The binder covers a mostly helical surface of a bacterial hemerythrin-like domain-containing protein, where leucines and small residues lie among charged and polar side chains. The binder itself is a minibinder of 63 residues.

Target sequence: MPKSAREALEGEHERLRAAVSRLREALSGADGRSPEIAEALSRLADELFQHEASEAWRVLAGARFEGEHLSLRSLARDLRTVWDDPQAYPFPHAARLAMTLADGVSAHLDLEAAELLR

Starting binder sequence: MSEFKSPDGAIFIEFIRRMLEDNPENIEFVRALAKYYLKDFEGTDDYELLVKEAEEIIKEFSS

Predicted starting complex, target first:
């Protein structure tokens, strides 16, 4: 159990970075939608939801990062739509959007860590 | 209008423009996101144009 908001946030960041890494690994060299990529996407989406819902970042910085969290949640929802419709969205398109989500989460974590975690 | 050889760059540029139009306070996030995104295009034909277009949008929304 974390003893402070900062410790809780560190844990959330560790899990999010791990989820991003797994997604990037699953996408590397992939030539189609696979259960491995779908699982990595689902885990990242779950960790994003849990991070947004936690009080840790809000205790430390109020609403400072709320907009970034909402933008990432919106991107994750768009990606789900794209991922679930392979006839409308070929894999290269879906994969590029998945990498964009990975990049967005990485960028967000860098900014949040720099401001709140040193 | 951009002259990208791949649609990927144009899609990204449109995406960050919409993010900043919707909420200009996203500027620091967009700057960080672009840094990650552009690494995938290093060495490609579109790289220099993508960098230029991203910097122009970021400059447009900077105070």
């Amino acid at each position: 159990m974390p003893k402070s908001a900062r410790e809780a946030l560190e844990g959330e960041h560790e899990r999010l970075r791990a989820a991003v890494s797994r997604l990037r690994e699953a996408l590397s060299g992939a030539d189609g939608r696979s259960p491995e990529i779908a699982e990595a996407l689902s885990r990242l989406a779950d960790e994003l939801f849990q991070h947004e819902a936690s009080e840790a970042w809000r205790v430390l910085a109020g609403a400072r990062f709320e907009g970034e969290h909402l933008s990432l949640r919106s991107l994750a929802r768009d990606l789900r739509t794209v991922w679930d419709d392979p006839q409308a969205y070929p894999f290269p398109h879906a994969a590029r959007l998945a990498m964009t989500l990975a990049d967005g989460v990485s960028a967000h974590l860098d900014l949040e860590a720099a401001e709140l975690l040193r | 209008m951009s002259e990208f050889k791949s649609p990927d760059g144009a899609i990204f540029i449109e995406f960050i423009r919409r993010m900043l139009e919707d909420n200009p306070e996203n500027i620091e996030f967009v700057r960080a996101l672009a840094k990650y995104y552009l690494k995938d295009f290093e060495g490609t034909d579109d790289y220099e144009l993508l960098v230029k277009e991203a910097e122009e949008i970021i400059k447009e929304f900077s105070s």

All structures here are predicted, and every verdict on binding is computed from them rather than measured. Each design is made from the working design, the best one so far, which at the outset is the starting binder.

## Design 1: D8N

Relative to the working design, D8N makes the predicted interaction with the target weaker. Asp8, in the binder's first helix, rests against target Arg96 and forms a salt bridge with it. Neutral asparagine keeps the contact but loses the bridge, and binder Asp40 loses its bridge to the same arginine. New contacts from binder Ile11 and Met19 apparently do not compensate, so Asp8 stays.

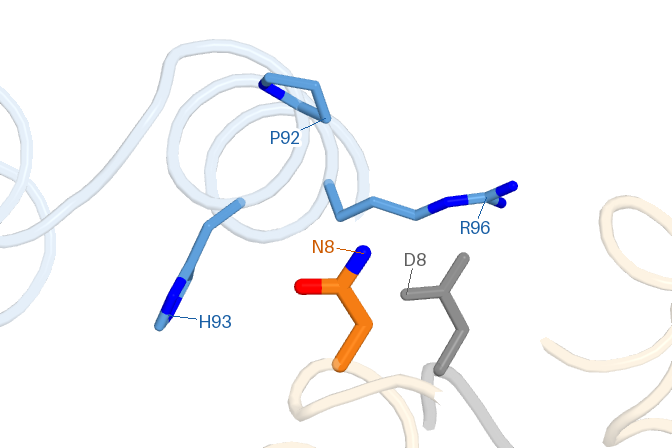
D8N is shown with the old side chain in gray, the new one in orange, and target Pro92, His93 and Arg96 in blue. In every panel, a dashed line is a polar contact in that particular model; the text counts only contacts that most of the models share.

## Design 2: F29M

F29M is predicted to impair binding. Phe29, in the binder's second helix, sits among target Glu68, Leu72, Gly104, Ala107, His108 and Leu111. The methionine variant cannot be placed reliably, so its contacts are unknown. A flexible chain may fill this site less well than a flat, rigid ring.

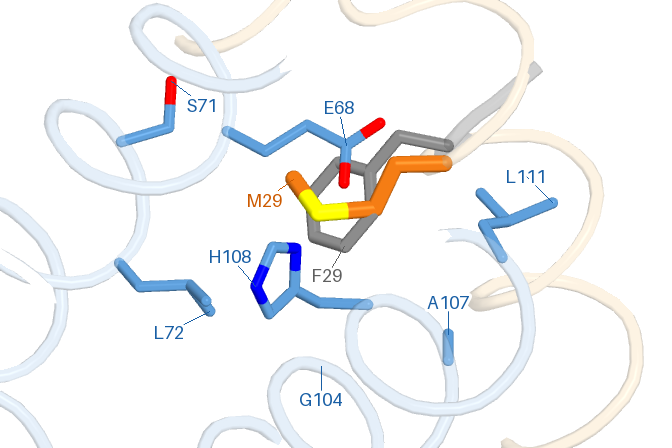
F29M is shown among target Glu68, Leu72, Gly104, Ala107, His108 and Leu111.

## Design 3: Y36K

The modelled interaction of the Y36K variant loses strength against the working design. Tyr36, also in the binder's second helix, lies across target Asp103, Ser106, Ala107 and Asp110, and hydrogen bonds to Asp110. Lysine might seem suited to these acidic neighbors, but the variant's position is too uncertain to show what it touches. Loss of the ring's broad surface is a plausible cost.

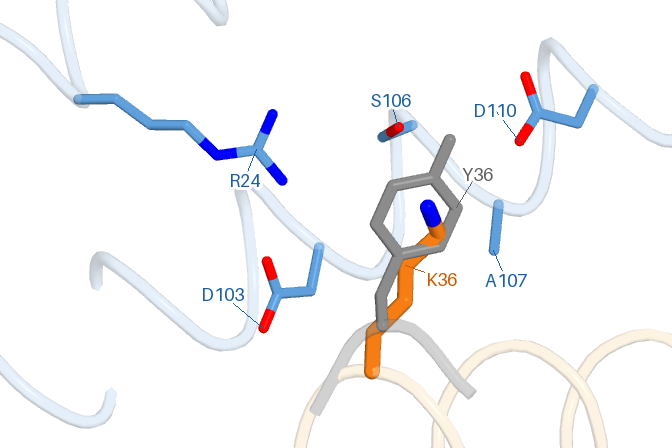
Y36K is shown with target Arg24, Asp103, Ser106, Ala107 and Asp110.

## Design 4: F29Y

Compared with the working design, F29Y weakens the computed interaction. Tyrosine adds only a hydroxyl to the ring that sits by target Leu72, Gly104 and their neighbors, yet no dependable arrangement of the complex emerges. The site may have little tolerance for a polar tip, and the starting binder remains the working design.

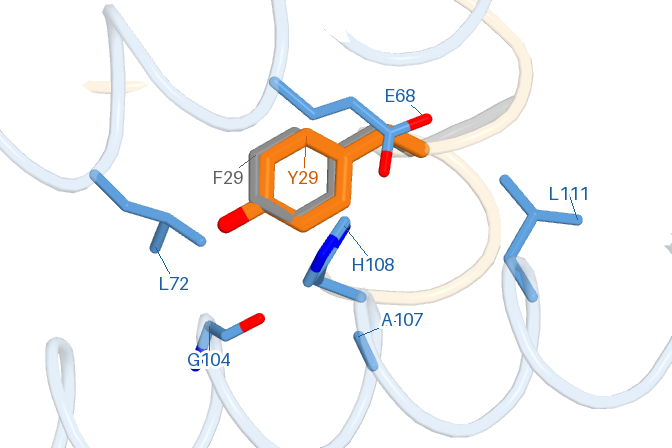
F29Y is shown with target Glu68, Leu72, Gly104, Ala107, His108 and Leu111.

## Design 5: Y37V

Y37V is predicted to improve binding. In the binder's second helix, Tyr37 leans on target Arg96, whereas valine touches target Asp103 instead. The salt bridge from binder Asp40 to that arginine disappears. A compact side chain may let the helix settle more comfortably, although the contacts do not establish this. Y37V is carried forward.

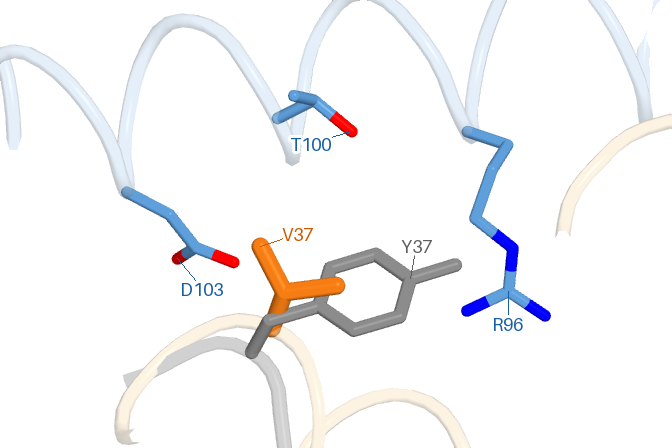
Y37V is shown beside target Arg96, Thr100 and Asp103.

## Design 6: Y36K

With Val37 now in the binder, the Y36K variant loses predicted strength against the working design. Lysine reaches target Asp103, Ser106 and Ala107 just as tyrosine does, and replaces the hydrogen bond to Asp110 with a salt bridge. Binder Ala32, however, loses touch with target Ala107. The charge pair seems a poor exchange for the aromatic ring, and Tyr36 is retained.

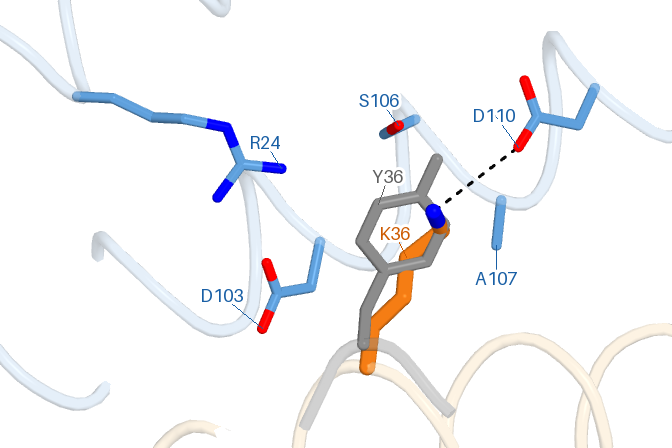
Y36K is shown against target Asp103, Ser106, Ala107 and Asp110.

## Design 7: F41W

Relative to the working design, F41W makes the predicted interaction much stronger. At this position in the second helix, both rings lie against target Arg96. The larger indole probably offers more surface to the arginine, whose positive charge suits an electron-rich ring. Elsewhere, binder Phe15 regains contact with target Leu75, and binder Asp8 loses its salt bridge to the arginine. The working design now carries Y37V/F41W.

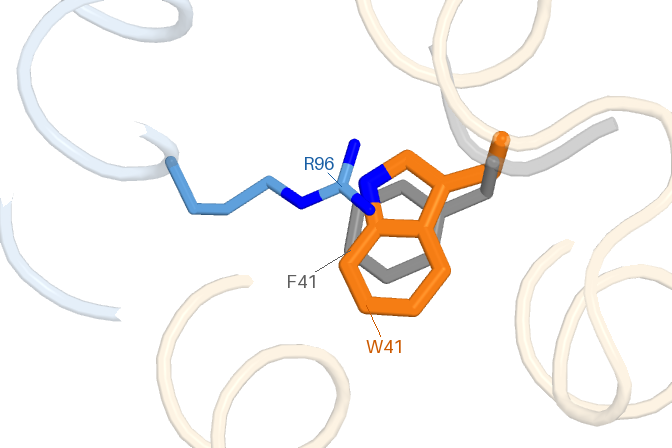
F41W is shown next to target Arg96.

## Design 8: M19F/D40N

M19F/D40N is expected to impair binding severely. In the first helix, Met19 touches target Ser71, and phenylalanine extends that contact to target Glu68. In the second, Asn40 hydrogen bonds to target Asp103, where Asp40 places like charges close together. Both changes look reasonable locally, but binder Ala32 parts from target Ala107 and Leu111, and binder Tyr36 no longer packs against target Asp110. The second helix may be shifted, though neither replacement can be blamed alone. Both are dropped.

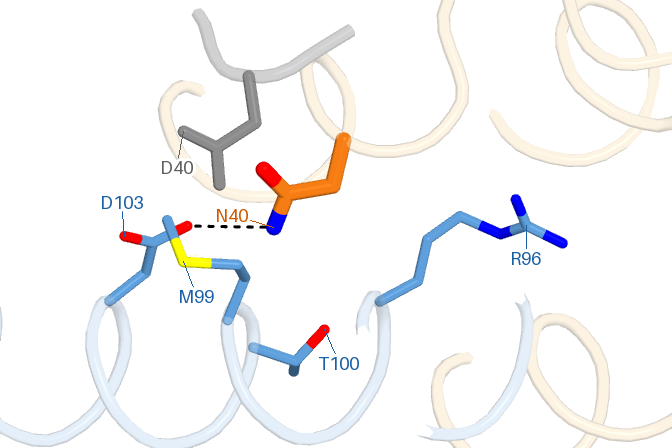
D40N is shown with target Arg96, Met99, Thr100 and Asp103.

## Design 9: E28R

The computed interaction of the E28R variant loses a great deal of strength against the working design. Glu28, in the binder's second helix, only grazes target Leu111. The arginine that replaces it ends up near target Arg64, so repulsion between positive charges is a likely cost in this particular arrangement. Glu28 stays.

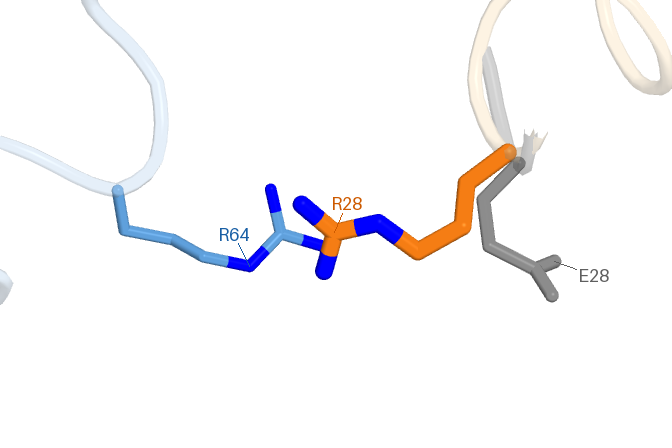
E28R is shown with target Arg64.

## Design 10: F29Y

Made in the Y37V/F41W working design, F29Y leaves the predicted interaction far weaker. Tyrosine keeps the contacts with target Glu68, Ala107, His108 and Leu111 and hydrogen bonds to the backbone of Gly104, but it gives up packing against Leu72 and Gly104. Binder Ala32 and Tyr36 also lose packing contacts. Accommodating the hydroxyl appears to disturb the fit along the helix by more than the hydrogen bond repays.

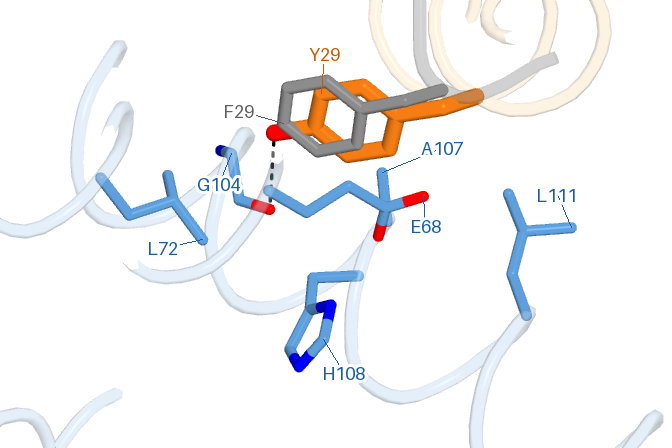
F29Y is shown amid target Glu68, Leu72, Gly104, Ala107, His108 and Leu111.

## Design 11: D8E/F12L

D8E/F12L is predicted to impair binding greatly. In the binder's first helix, Asp8 hydrogen bonds to target His93 and touches target Arg96. The longer glutamate touches both and bonds to the histidine's backbone. Binder position 12 only brushes target Thr100, whether it holds phenylalanine or leucine. These modest differences do not explain so large a loss, and the pair is set aside.

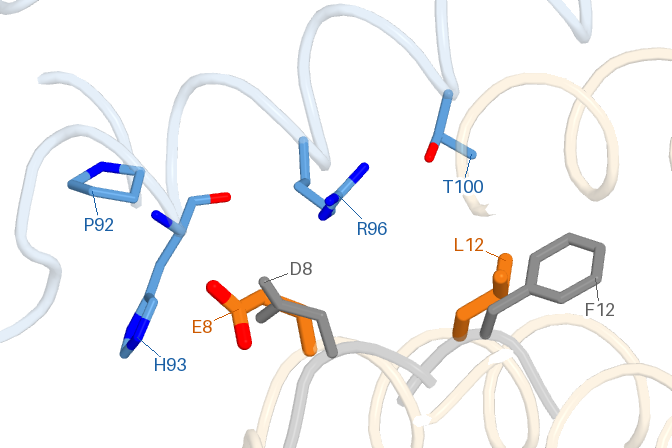
D8E/F12L is shown with target Pro92, His93, Arg96 and Thr100.

## Design 12: Y36K

The Y36K variant, this time with Trp41 in the binder, loses much modelled strength against the working design. Lysine again forms a salt bridge with target Asp110 in place of tyrosine's hydrogen bond and packing, and binder Ala32 again leaves target Ala107. The same direction in three backgrounds suggests that this patch favors a broad ring over a complementary charge.

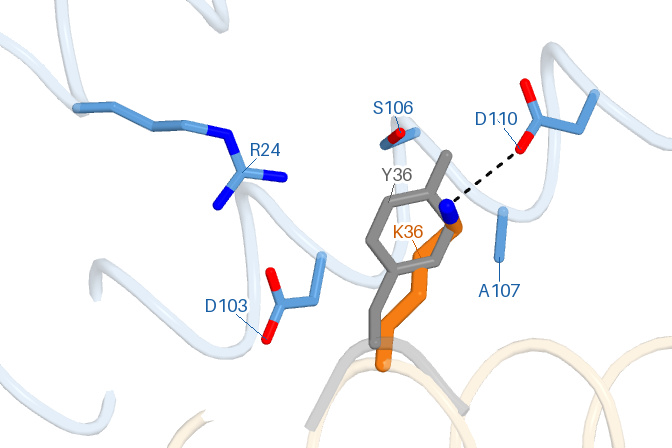
Y36K is shown near target Arg24, Asp103, Ser106, Ala107 and Asp110.

## Design 13: M19T

Relative to the working design, M19T makes the computed interaction weaker. Threonine preserves methionine's contact with target Ser71 and adds a hydrogen bond to it. Other contacts form along the first helix, but binder Phe29 loses its packing with target Leu111, as does binder Tyr36 with target Asp110. The contacts give no clear reason for the net loss, and the working design is unchanged.

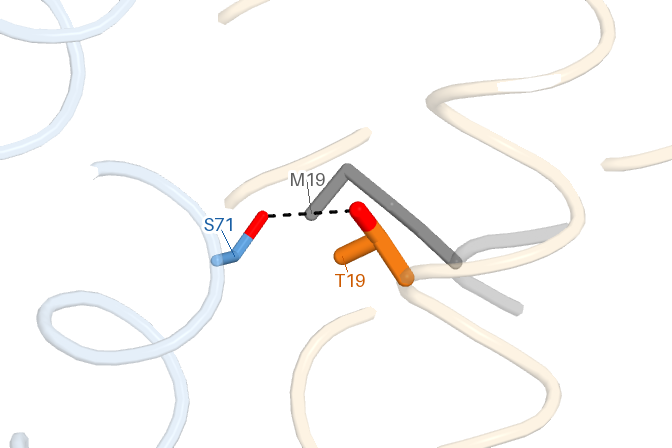
M19T is shown beside target Ser71.

## Design 14: I11L/V37A

I11L/V37A is expected to impair binding. Ile11, in the binder's first helix, scarcely reaches target His93, whereas leucine meets target Tyr89. Shortening binder Val37 to alanine moves its contact from target Asp103 to Thr100. Binder Pro7 and Asp8 find new contacts, while binder Ala32 separates from target Ala107 and Leu111. Gains at one end of the interface may come at the other's expense, but the two replacements cannot be judged separately. Neither is kept.

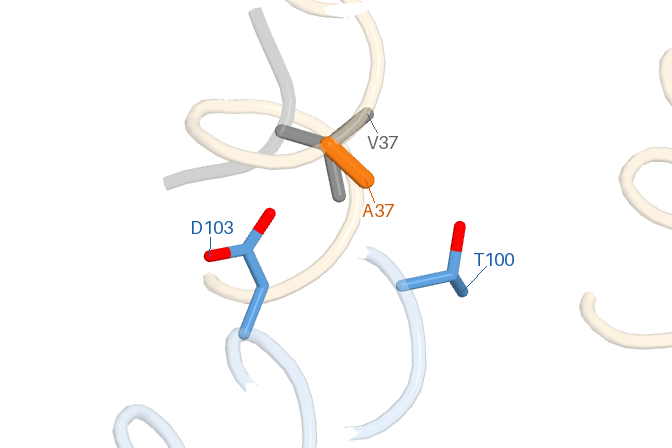
V37A is shown with target Thr100 and Asp103.

## Design 15: D8A/M19T

The predicted interaction of the D8A/M19T variant gains strength over the working design. Ala8 gives up aspartate's hydrogen bond to target His93 and its contact with target Arg96, and rests against the histidine instead. Binder Ser6 now hydrogen bonds to that histidine, and binder Pro7 lies against both it and target Tyr89. Thr19 again adds a hydrogen bond to target Ser71.

Because M19T alone is unfavorable in the same background, D8A makes the difference, at least when Thr19 is present. The small alanine may let the start of the first helix nestle against the target. D8A is not tested alone, so whether threonine helps here is unknown. Both replacements are carried forward.

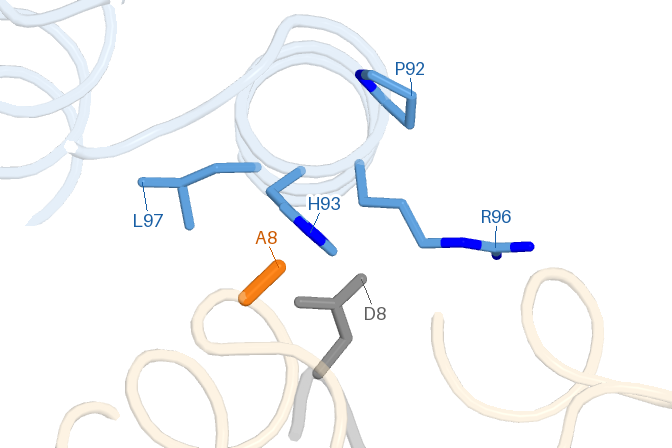
D8A is shown with target Pro92, His93, Arg96 and Leu97.

## Design 16: F15H/E28R

Relative to the new working design, F15H/E28R makes the modelled interaction neither clearly stronger nor weaker. In the first helix, His15 keeps phenylalanine's contacts with target Ser71 and Leu75 and adds a hydrogen bond to the serine. Binder Arg28 now forms salt bridges with target Glu68 and Glu115 and lies against Leu111, which glutamate only grazes. In Design 9 it meets a like charge instead, so its effect may depend on the partners within reach. The pair is not adopted.

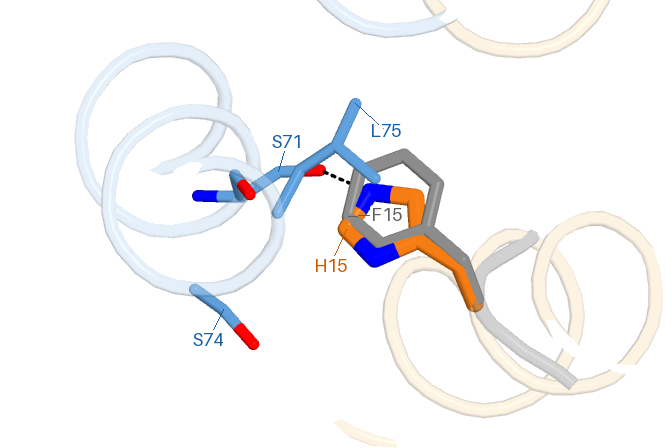
F15H is shown with target Ser71, Ser74 and Leu75.

## Design 17: F15H

F15H alone is predicted to make little or no difference to binding. Histidine again covers target Ser71 and Leu75, and hydrogen bonds to both the side chain and backbone of the serine. Binder Phe29 and Ala32 regain target Leu111, while Phe29 loses target Gly104. The new hydrogen bonds may merely repay the cost of taking a polar ring out of water. The result also suggests that E28R is roughly neutral in Design 16. Phe15 stays.

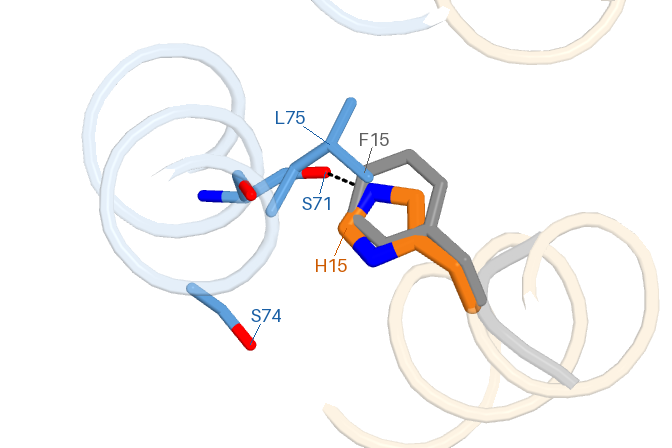
The single replacement F15H is shown beside target Ser71, Ser74 and Leu75.

## The resulting binder

The best design overall is Design 15, which carries D8A/M19T/Y37V/F41W. It is predicted to bind far better than the starting binder, and its interface is modelled with confidence.

Final binder sequence: MSEFKSPAGAIFIEFIRRTLEDNPENIEFVRALAKYVLKDWEGTDDYELLVKEAEEIIKEFSS

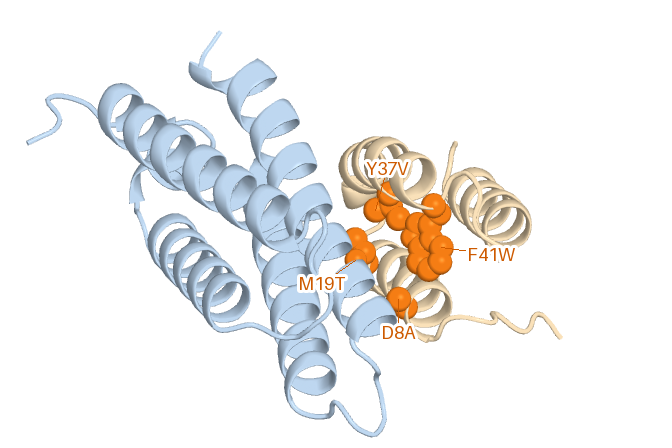
The whole final complex is shown with the target in pale blue, the binder in pale orange, and the side chains of D8A/M19T/Y37V/F41W as orange spheres.

## What the target wants from a binder

The predictions favor an interface carried by aromatic side chains on the binder's second helix. Position 29 prefers phenylalanine, set among target Leu72, Gly104, Ala107 and His108. Position 36 prefers tyrosine, which covers target Asp103, Ser106 and Ala107 and hydrogen bonds to Asp110. Tryptophan at position 41, against target Arg96, gives the largest predicted gain, and compact valine serves better than tyrosine at position 37.

On the first helix, the predictions favor alanine at position 8, against target His93, together with threonine at position 19. Position 15 accepts either phenylalanine or histidine over target Ser71 and Leu75. Binder Arg18 bonds to target Ser74 and Asp78, although no replacement tests its value.

The replacements to avoid, by these predictions, are methionine or tyrosine at binder position 29, lysine at 36, asparagine at 8, and threonine at 19 while Asp8 remains. M19F/D40N, D8E/F12L and I11L/V37A are disfavored as pairs, and arginine at 28 is risky when it lies near target Arg64. On this surface, an added hydrogen bond or salt bridge seldom improves predicted binding by itself, especially when it disturbs the fit of an aromatic ring.